A nanobody against a PilZ domain-containing protein

The target is a PilZ domain-containing protein from Sphingomonadales.

Target sequence: MPNSVFANLDHVMRSRDPSVEQRRAKRHLVDLVSHVTARGQTHGVRVINISALGLMCRSDESLLTGERITIWLPVVKDYAAEIRWAENGRVGMEFLTPVSPRLYDAMMALIPPRQTAW

Starting nanobody: QVQLVESGGGLVQAGDSLRLSCAASGRTLSRYDMAWFRQAPGKEREFVAAISLNGGSTYYADSVRGRFTISKDNAKNTVNLRMNSLKSEDTAIYYCAAIPYFPGDIGPDPDDFLYWGQGTQVTVSS

The predicted pose of the binder on its target:
């Protein structure tokens, strides 16, 4: 997670604008049963939303903030990510390398969307 | 762990304004995306508004856009919802919800949010 919400500058130099947006990628609601490999052990997870920059999943196993892991995803397969938080049975992670738009579109074509009534 | 407590609900007449507040304890809200949801009797909980952890992005349901404003007050560790031009269909229990930062926009699905307040009732009479 970036330490400054508005690097570019902030300090800037210019007015310390707290409004620089950190989020750049659209999030999609999904329902994908998959797995994470951490410390040589594989754990089942259920991915509930995803973007080109990272994802959130449900997990019964304790994953550690800051831990580098791989998560299996269609197309990109064992994909490297870092755990950003793990709380209340949910885990948020950020990919070490953003998924390119072309690969993301291909991946999303294979991932089941989450059925919601909104 | 974050504990959320909403306040500011009440009985008002159509056309009135109200300001809801959600106070957080346990952790600072600067690390969380925040949202308001509401639930009318017999209906499912529905998204109202959301604000990113740094306050740079806000999101609104179409039914409230232009009438409601979400904001954060870092000094008081609160998130607020100013509701103008209230209508009878705004009658509901309003819930504050939080999710830690993760790189994506804020979605409207309540199942994505980790922490919830107990709710505050807003009743709009005609």
């Amino acid at each position: 997670m970036p330490n400054s919400v508005f690097a570019n500058l902030d300090h800037v130099m210019r007015s310390r604008d707290p409004s620089v947006e950190q989020r750049r990628a659209k999030r999609h609601l999904v329902d994908l049963v998959s797995h994470v490999t951490a410390r040589g052990q594989t754990h089942g997870v259920r991915v509930i939303n995803i973007s080109a920059l990272g994802l959130m999943c449900r997990s019964d196993e304790s994953l550690l903030t800051g831990e580098r892991i791989t998560i299996w995803l269609p197309v990109v397969k064992d994909y490297a990510a870092e755990i950003r938080w793990a709380e209340n049975g949910r885990v948020g992670m950020e990919f070490l390398t953003p998924v390119s738009p072309r690969l993301y579109d291909a991946m999303m074509a294979l991932i089941p969307p989450r059925q919601t009534a909104w | 762990q974050v504990q959320l407590v909403e306040s500011g609900g009440g009985l008002v007449q159509a056309g009135d304004s109200l300001r809801l507040s959600c106070a957080a304890s346990g952790r600072t809200l600067s690390r969380y995306d925040m949202a308001w949801f509401r639930q009318a009797p017999g209906k499912e909980r529905e998204f109202v508004a959301a604000i990113s952890l740094n306050g740079g992005s806000t999101y609104y349901a179409d039914s409230v856009r232009g009438r409601f404003t979400i904001s954060k007050d870092n000094a008081k560790n609160t998130v607020n919802l100013r509701m103008n031009s209230l209508k009878s269909e705004d009658t509901a229990i309003y819930y504050c919800a939080a999710i830690p930062y993760f790189p994506g926009d804020i979605g409207p699905d309540p199942d994505d949010f980790l922490y919830w307040g107990q709710g505050t009732q807003v009743t709009v009479s005609s």

The nanobody sits on the target's strands and neighbouring loops almost entirely through CDR3. Its Ile99 to Pro103 stretch lies across target Trp85, Met56 and the segment from Asn49 to Leu55. Further along, binder Asp109 and Asp112 pair with target Arg114, while binder Leu114 and Tyr115 rest against target Glu87. Numbering runs sequentially along each chain, with no antibody scheme. All structures and outcomes here are computed predictions, untested by experiment. Each mutant is compared with the template, the best design up to that point.

I'd call I99D a predicted loser for binding the target. Ile99, in CDR3, packs against target Met56, and with aspartate there the model cannot place the nanobody reliably. A charge is probably hard to accommodate against that greasy side chain.

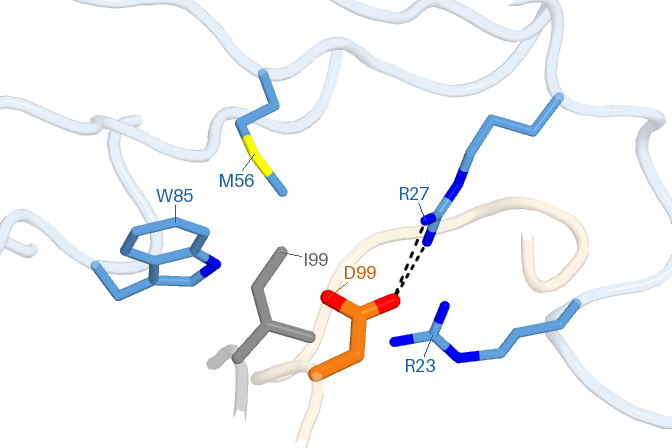
I99D with target Arg27, Met56 and Trp85, showing the old side chain in gray, the new one in orange and target residues in blue. Only one of the repeated predictions is pictured each time, with dashes for its possible hydrogen bonds; the text goes by what most predictions agree on, which may be fewer bonds.

The model's output for G56A is essentially unaltered binding. This CDR2 position only grazes target Glu21, as glycine or alanine, so the added methyl has little to work with. Binder Ser52 gains a hydrogen bond to Glu21, while binder Phe113 loses its backbone bond to target Arg90.

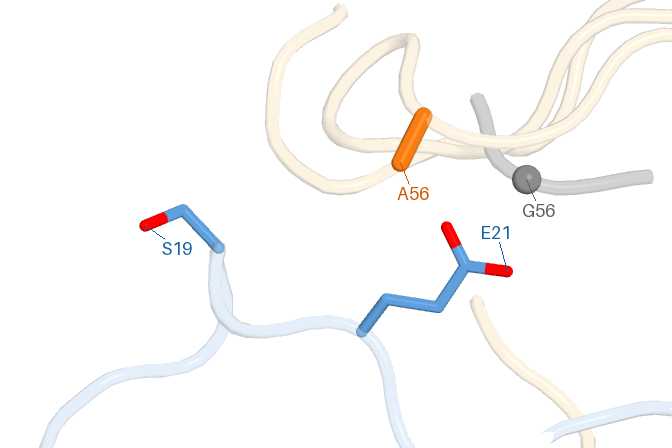
G56A with target Ser19 and Glu21.

In simulations of the complex, L114M is predicted to bind about as favorably as the template. The CDR3 leucine lies against target Trp85, Glu87 and Arg90. Methionine, another flexible hydrophobe, keeps that packing and reaches Asn88 too, though the neighbouring Phe113 backbone bond to Arg90 is lost.

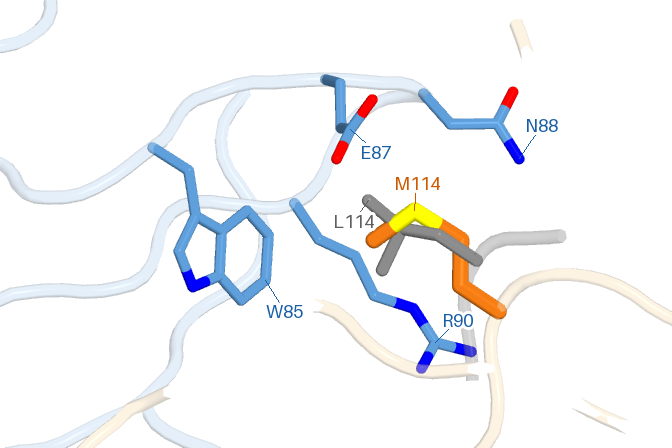
L114M with target Trp85, Glu87, Asn88 and Arg90.

I'd put Y115L down as a loss in predicted binding. Tyr115, at the end of CDR3, both leans on target Glu87 and hydrogen-bonds to it. Leucine has neither the flat ring nor the hydroxyl, which may be why no convincing complex emerges.

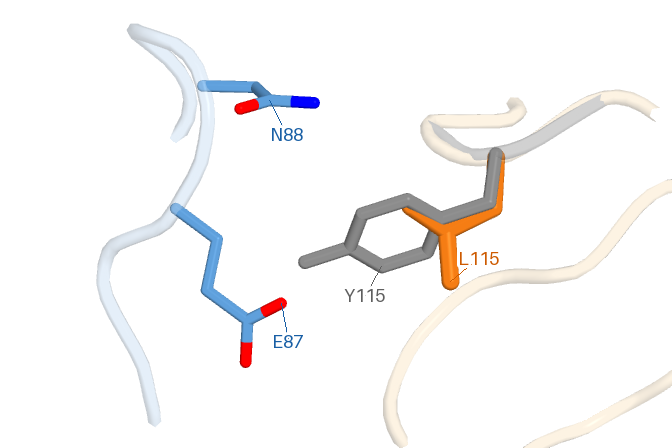
Y115L laid onto the earlier design's pose, with target Glu87 and Asn88.

For Y101P, the model reports impaired binding. Tyr101 makes a backbone hydrogen bond to target Trp85, and the proline mutant has no well-defined docking. Proline removes the aromatic ring and restricts the CDR3 backbone, and either could be responsible.

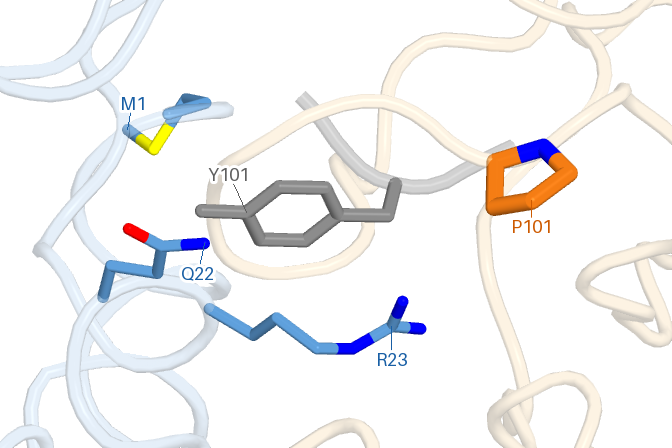
Y101P with target Gln22 and Arg23.

Simulated with the target, L114V is expected to bind much as the template does. The shorter valine gives up leucine's packing on target Glu87 and Arg90, but stays on Trp85 and meets Asn88 through packing and a backbone hydrogen bond. The binder's Phe113 bond to Arg90 goes again. The site seems easygoing about the exact shape of its hydrophobe.

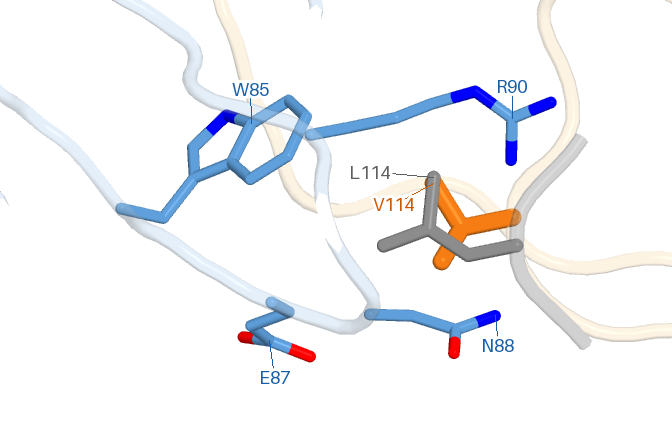
L114V with target Trp85, Glu87, Asn88 and Arg90.

I'd call D109K neutral for predicted binding. Asp109, in CDR3, packs on target Leu29 and forms a salt bridge with target Arg114. Lysine keeps the packing and loses the bridge. Since even a charge reversal is tolerated, I infer that this ion pair contributes little.

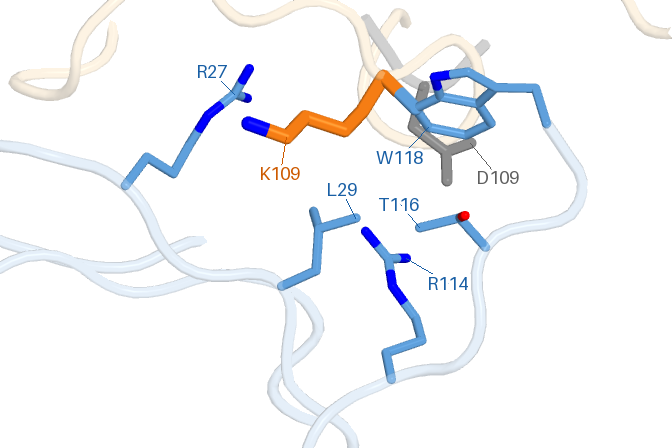
D109K with target Leu29, Arg114 and Trp118.

The model gives L114K greatly impaired binding. Where leucine packs on target Trp85, Glu87 and Arg90, lysine leaves the complex without a trustworthy pose. Methionine fits here, so length is an unlikely culprit. More probably the charge is unwelcome beside Trp85 and Arg90, despite the nearby glutamate.

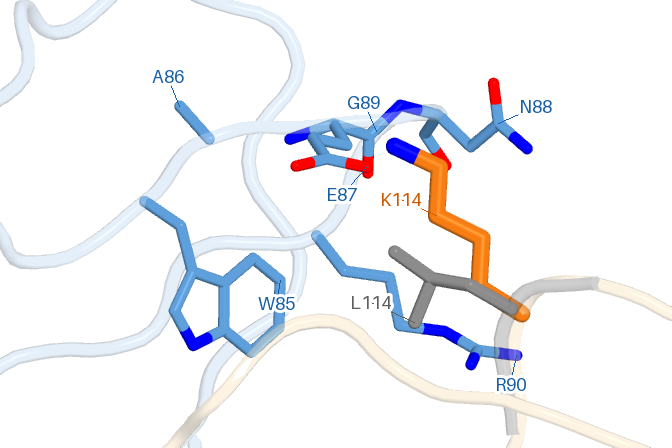
L114K laid onto the earlier design's pose, with target Trp85, Glu87 and Arg90.

In simulations, F113D is predicted to bind far less favorably than the template. Phe113 in CDR3 contributes a backbone hydrogen bond to target Arg90, and the aspartate mutant fails to dock convincingly. Other mutants shed that bond harmlessly, so the contacts don't explain this. The ring may be supporting the loop's own fold.

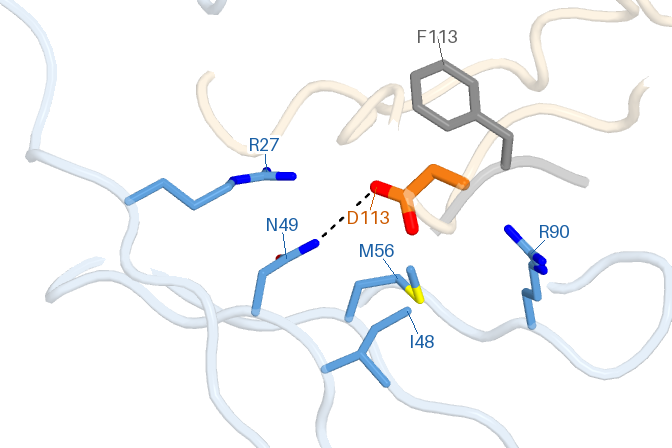
F113D with target Asn49, Met56 and Arg90.

I'd count L114P a loser for modelled binding. Leucine's packing on target Trp85, Glu87 and Arg90 gives way to an uncertain pose. Proline is nonpolar, like the tolerated valine and methionine, so I suspect its constrained backbone and missing amide hydrogen.

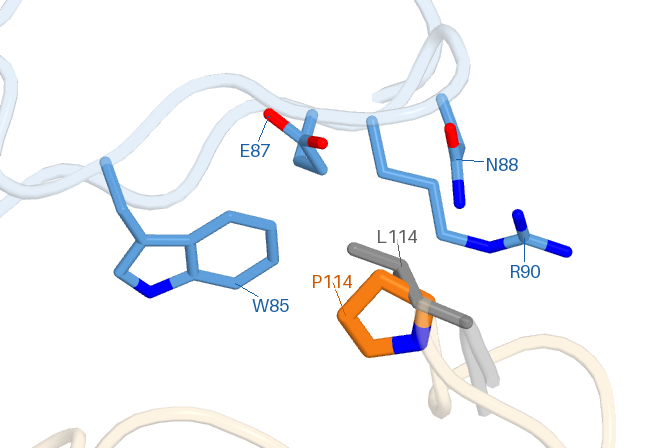
L114P with target Trp85, Glu87, Asn88 and Arg90.

Model output for S52R shows little change in binding. Ser52 in CDR2 just brushes target Glu21, and arginine finds no lasting partner. The pose shifts, with binder Phe102 leaving target Gly54 and Leu55 and binder Pro103 losing its backbone bond to target Ser51. The contacts don't say why this costs so little.

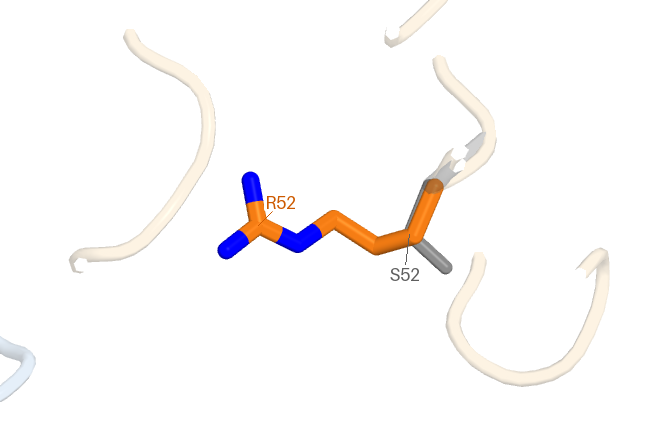
S52R with the old binder laid onto the new pose and no target residue close enough to draw.

The simulated F102Y complex is about as favorable as the template's. Phe102, in CDR3, nestles among target Arg27, Asn49, Gly54, Leu55 and Met56. Tyrosine keeps most of that packing and hydrogen-bonds to Arg27 and Asn49. Those bonds may only repay the cost of taking a hydroxyl out of water.

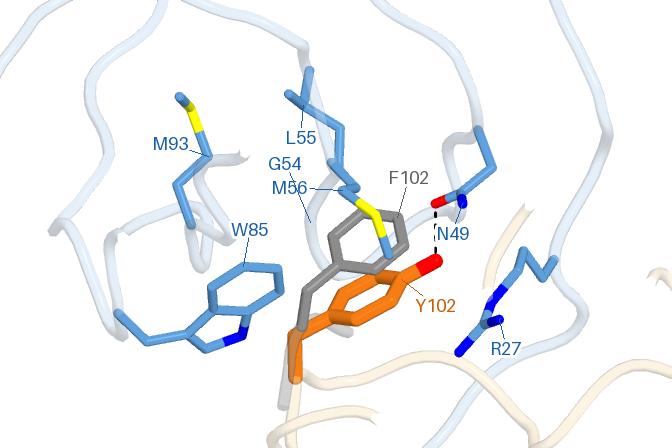
F102Y with target Arg27, Asn49, Gly54, Leu55 and Met56.

I'd call D33Y a setback for predicted binding. Asp33 in CDR1 has no persistent contact with the target, yet with tyrosine the docking becomes unreliable. No lost contact accounts for it. The bulky ring might crowd CDR3, or the negative charge might matter near the target's arginine-rich loop.

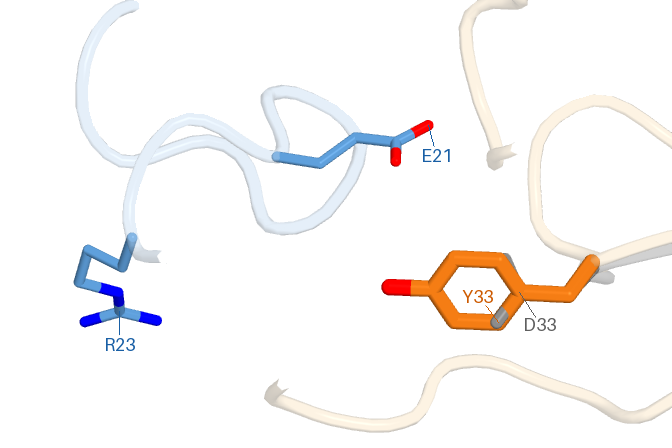
D33Y with target Glu21 and Arg23.

For P108G, the model returns improved binding. Neither proline nor glycine at this CDR3 position touches the target consistently, so the effect is presumably indirect, perhaps a freer backbone that lets the loop settle. The mutation is carried forward as the new template.

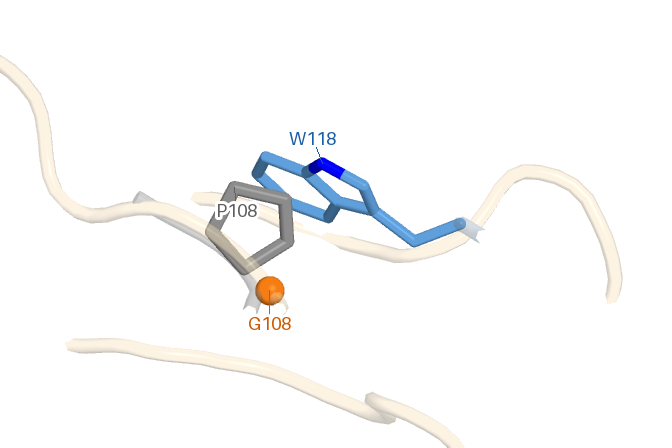
P108G with target Trp118.

Simulated on this new background, Y101P is predicted to bind less favorably than the template. Tyr101 now packs on target Arg24 as well as bonding to Trp85 through its backbone. Proline keeps the bond but loses the packing, and the pose shifts, bringing binder Phe102 onto target Asn49 and binder Pro103 onto target Gly54. Evidently the backbone bond alone is not enough, which again points to the ring or the loop's shape.

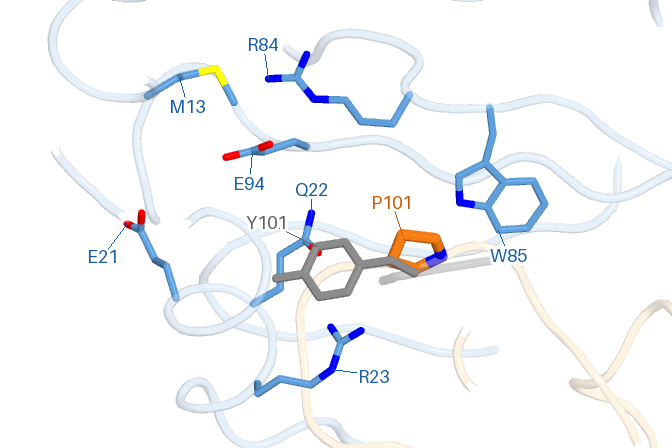
Y101P with target Gln22, Arg23, Arg84 and Trp85.

I'd call G104V a big winner for predicted binding. Gly104 in CDR3 offers only a backbone hydrogen bond to target Arg24. Valine keeps it and adds packing against target Arg27, Ile50 and Ser51, apparently filling space that glycine leaves empty. Nearby, binder Tyr101 gains packing on target Gln22, and binder Asp105 on target Ala25. Binder Tyr32 loses a hydrogen bond to target Glu87, and binder Phe102 and Asp105 lose their respective packing and backbone bond with target Arg27. The mutation is kept.

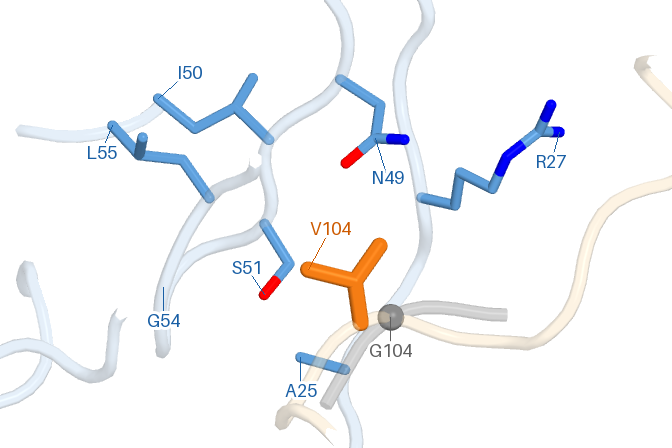
G104V with target Arg27, Ile50 and Ser51.

The best design overall is therefore P108G+G104V, predicted to bind far better than the start, with a confidently modelled interface.

Final nanobody: QVQLVESGGGLVQAGDSLRLSCAASGRTLSRYDMAWFRQAPGKEREFVAAISLNGGSTYYADSVRGRFTISKDNAKNTVNLRMNSLKSEDTAIYYCAAIPYFPVDIGGDPDDFLYWGQGTQVTVSS

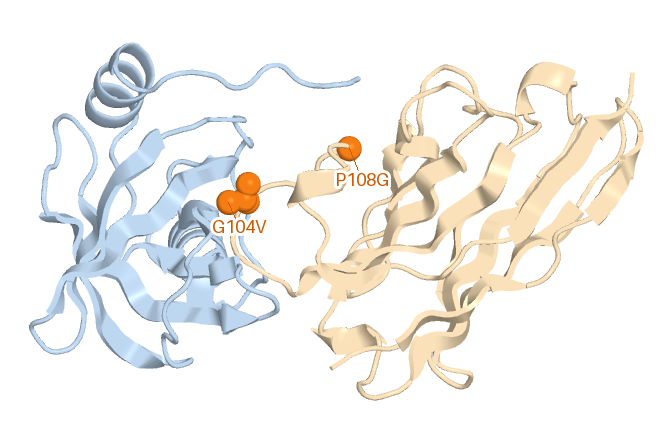
The whole final complex, with the target pale blue, the binder pale orange and the side chains changed by P108G+G104V as orange spheres.

What the predictions favor against this target is a CDR3 that covers Trp85 and Met56 with nonpolar side chains and hydrogen-bonds through its backbone to the Arg24 and Ala25 loop. On the binder, that means isoleucine at 99, tyrosine at 101, phenylalanine or tyrosine at 102, and a compact hydrophobe, valine, at 104 against target Ile50. Glycine at 108 helps without a direct contact. At the far end of the loop, the model prefers phenylalanine at 113, leucine, methionine or valine at 114, and tyrosine at 115 for target Glu87.

The predictions argue against aspartate at binder positions 99 and 113, lysine at 114, proline at 101 or 114, and leucine at 115. They also favor keeping binder Asp33, which forms a salt bridge with target Arg24 in the final complex. Binder positions 52, 56 and 109 tolerate the changes tried. Although the site is rich in arginine, the largest predicted gain comes from adding a small, close-fitting nonpolar side chain.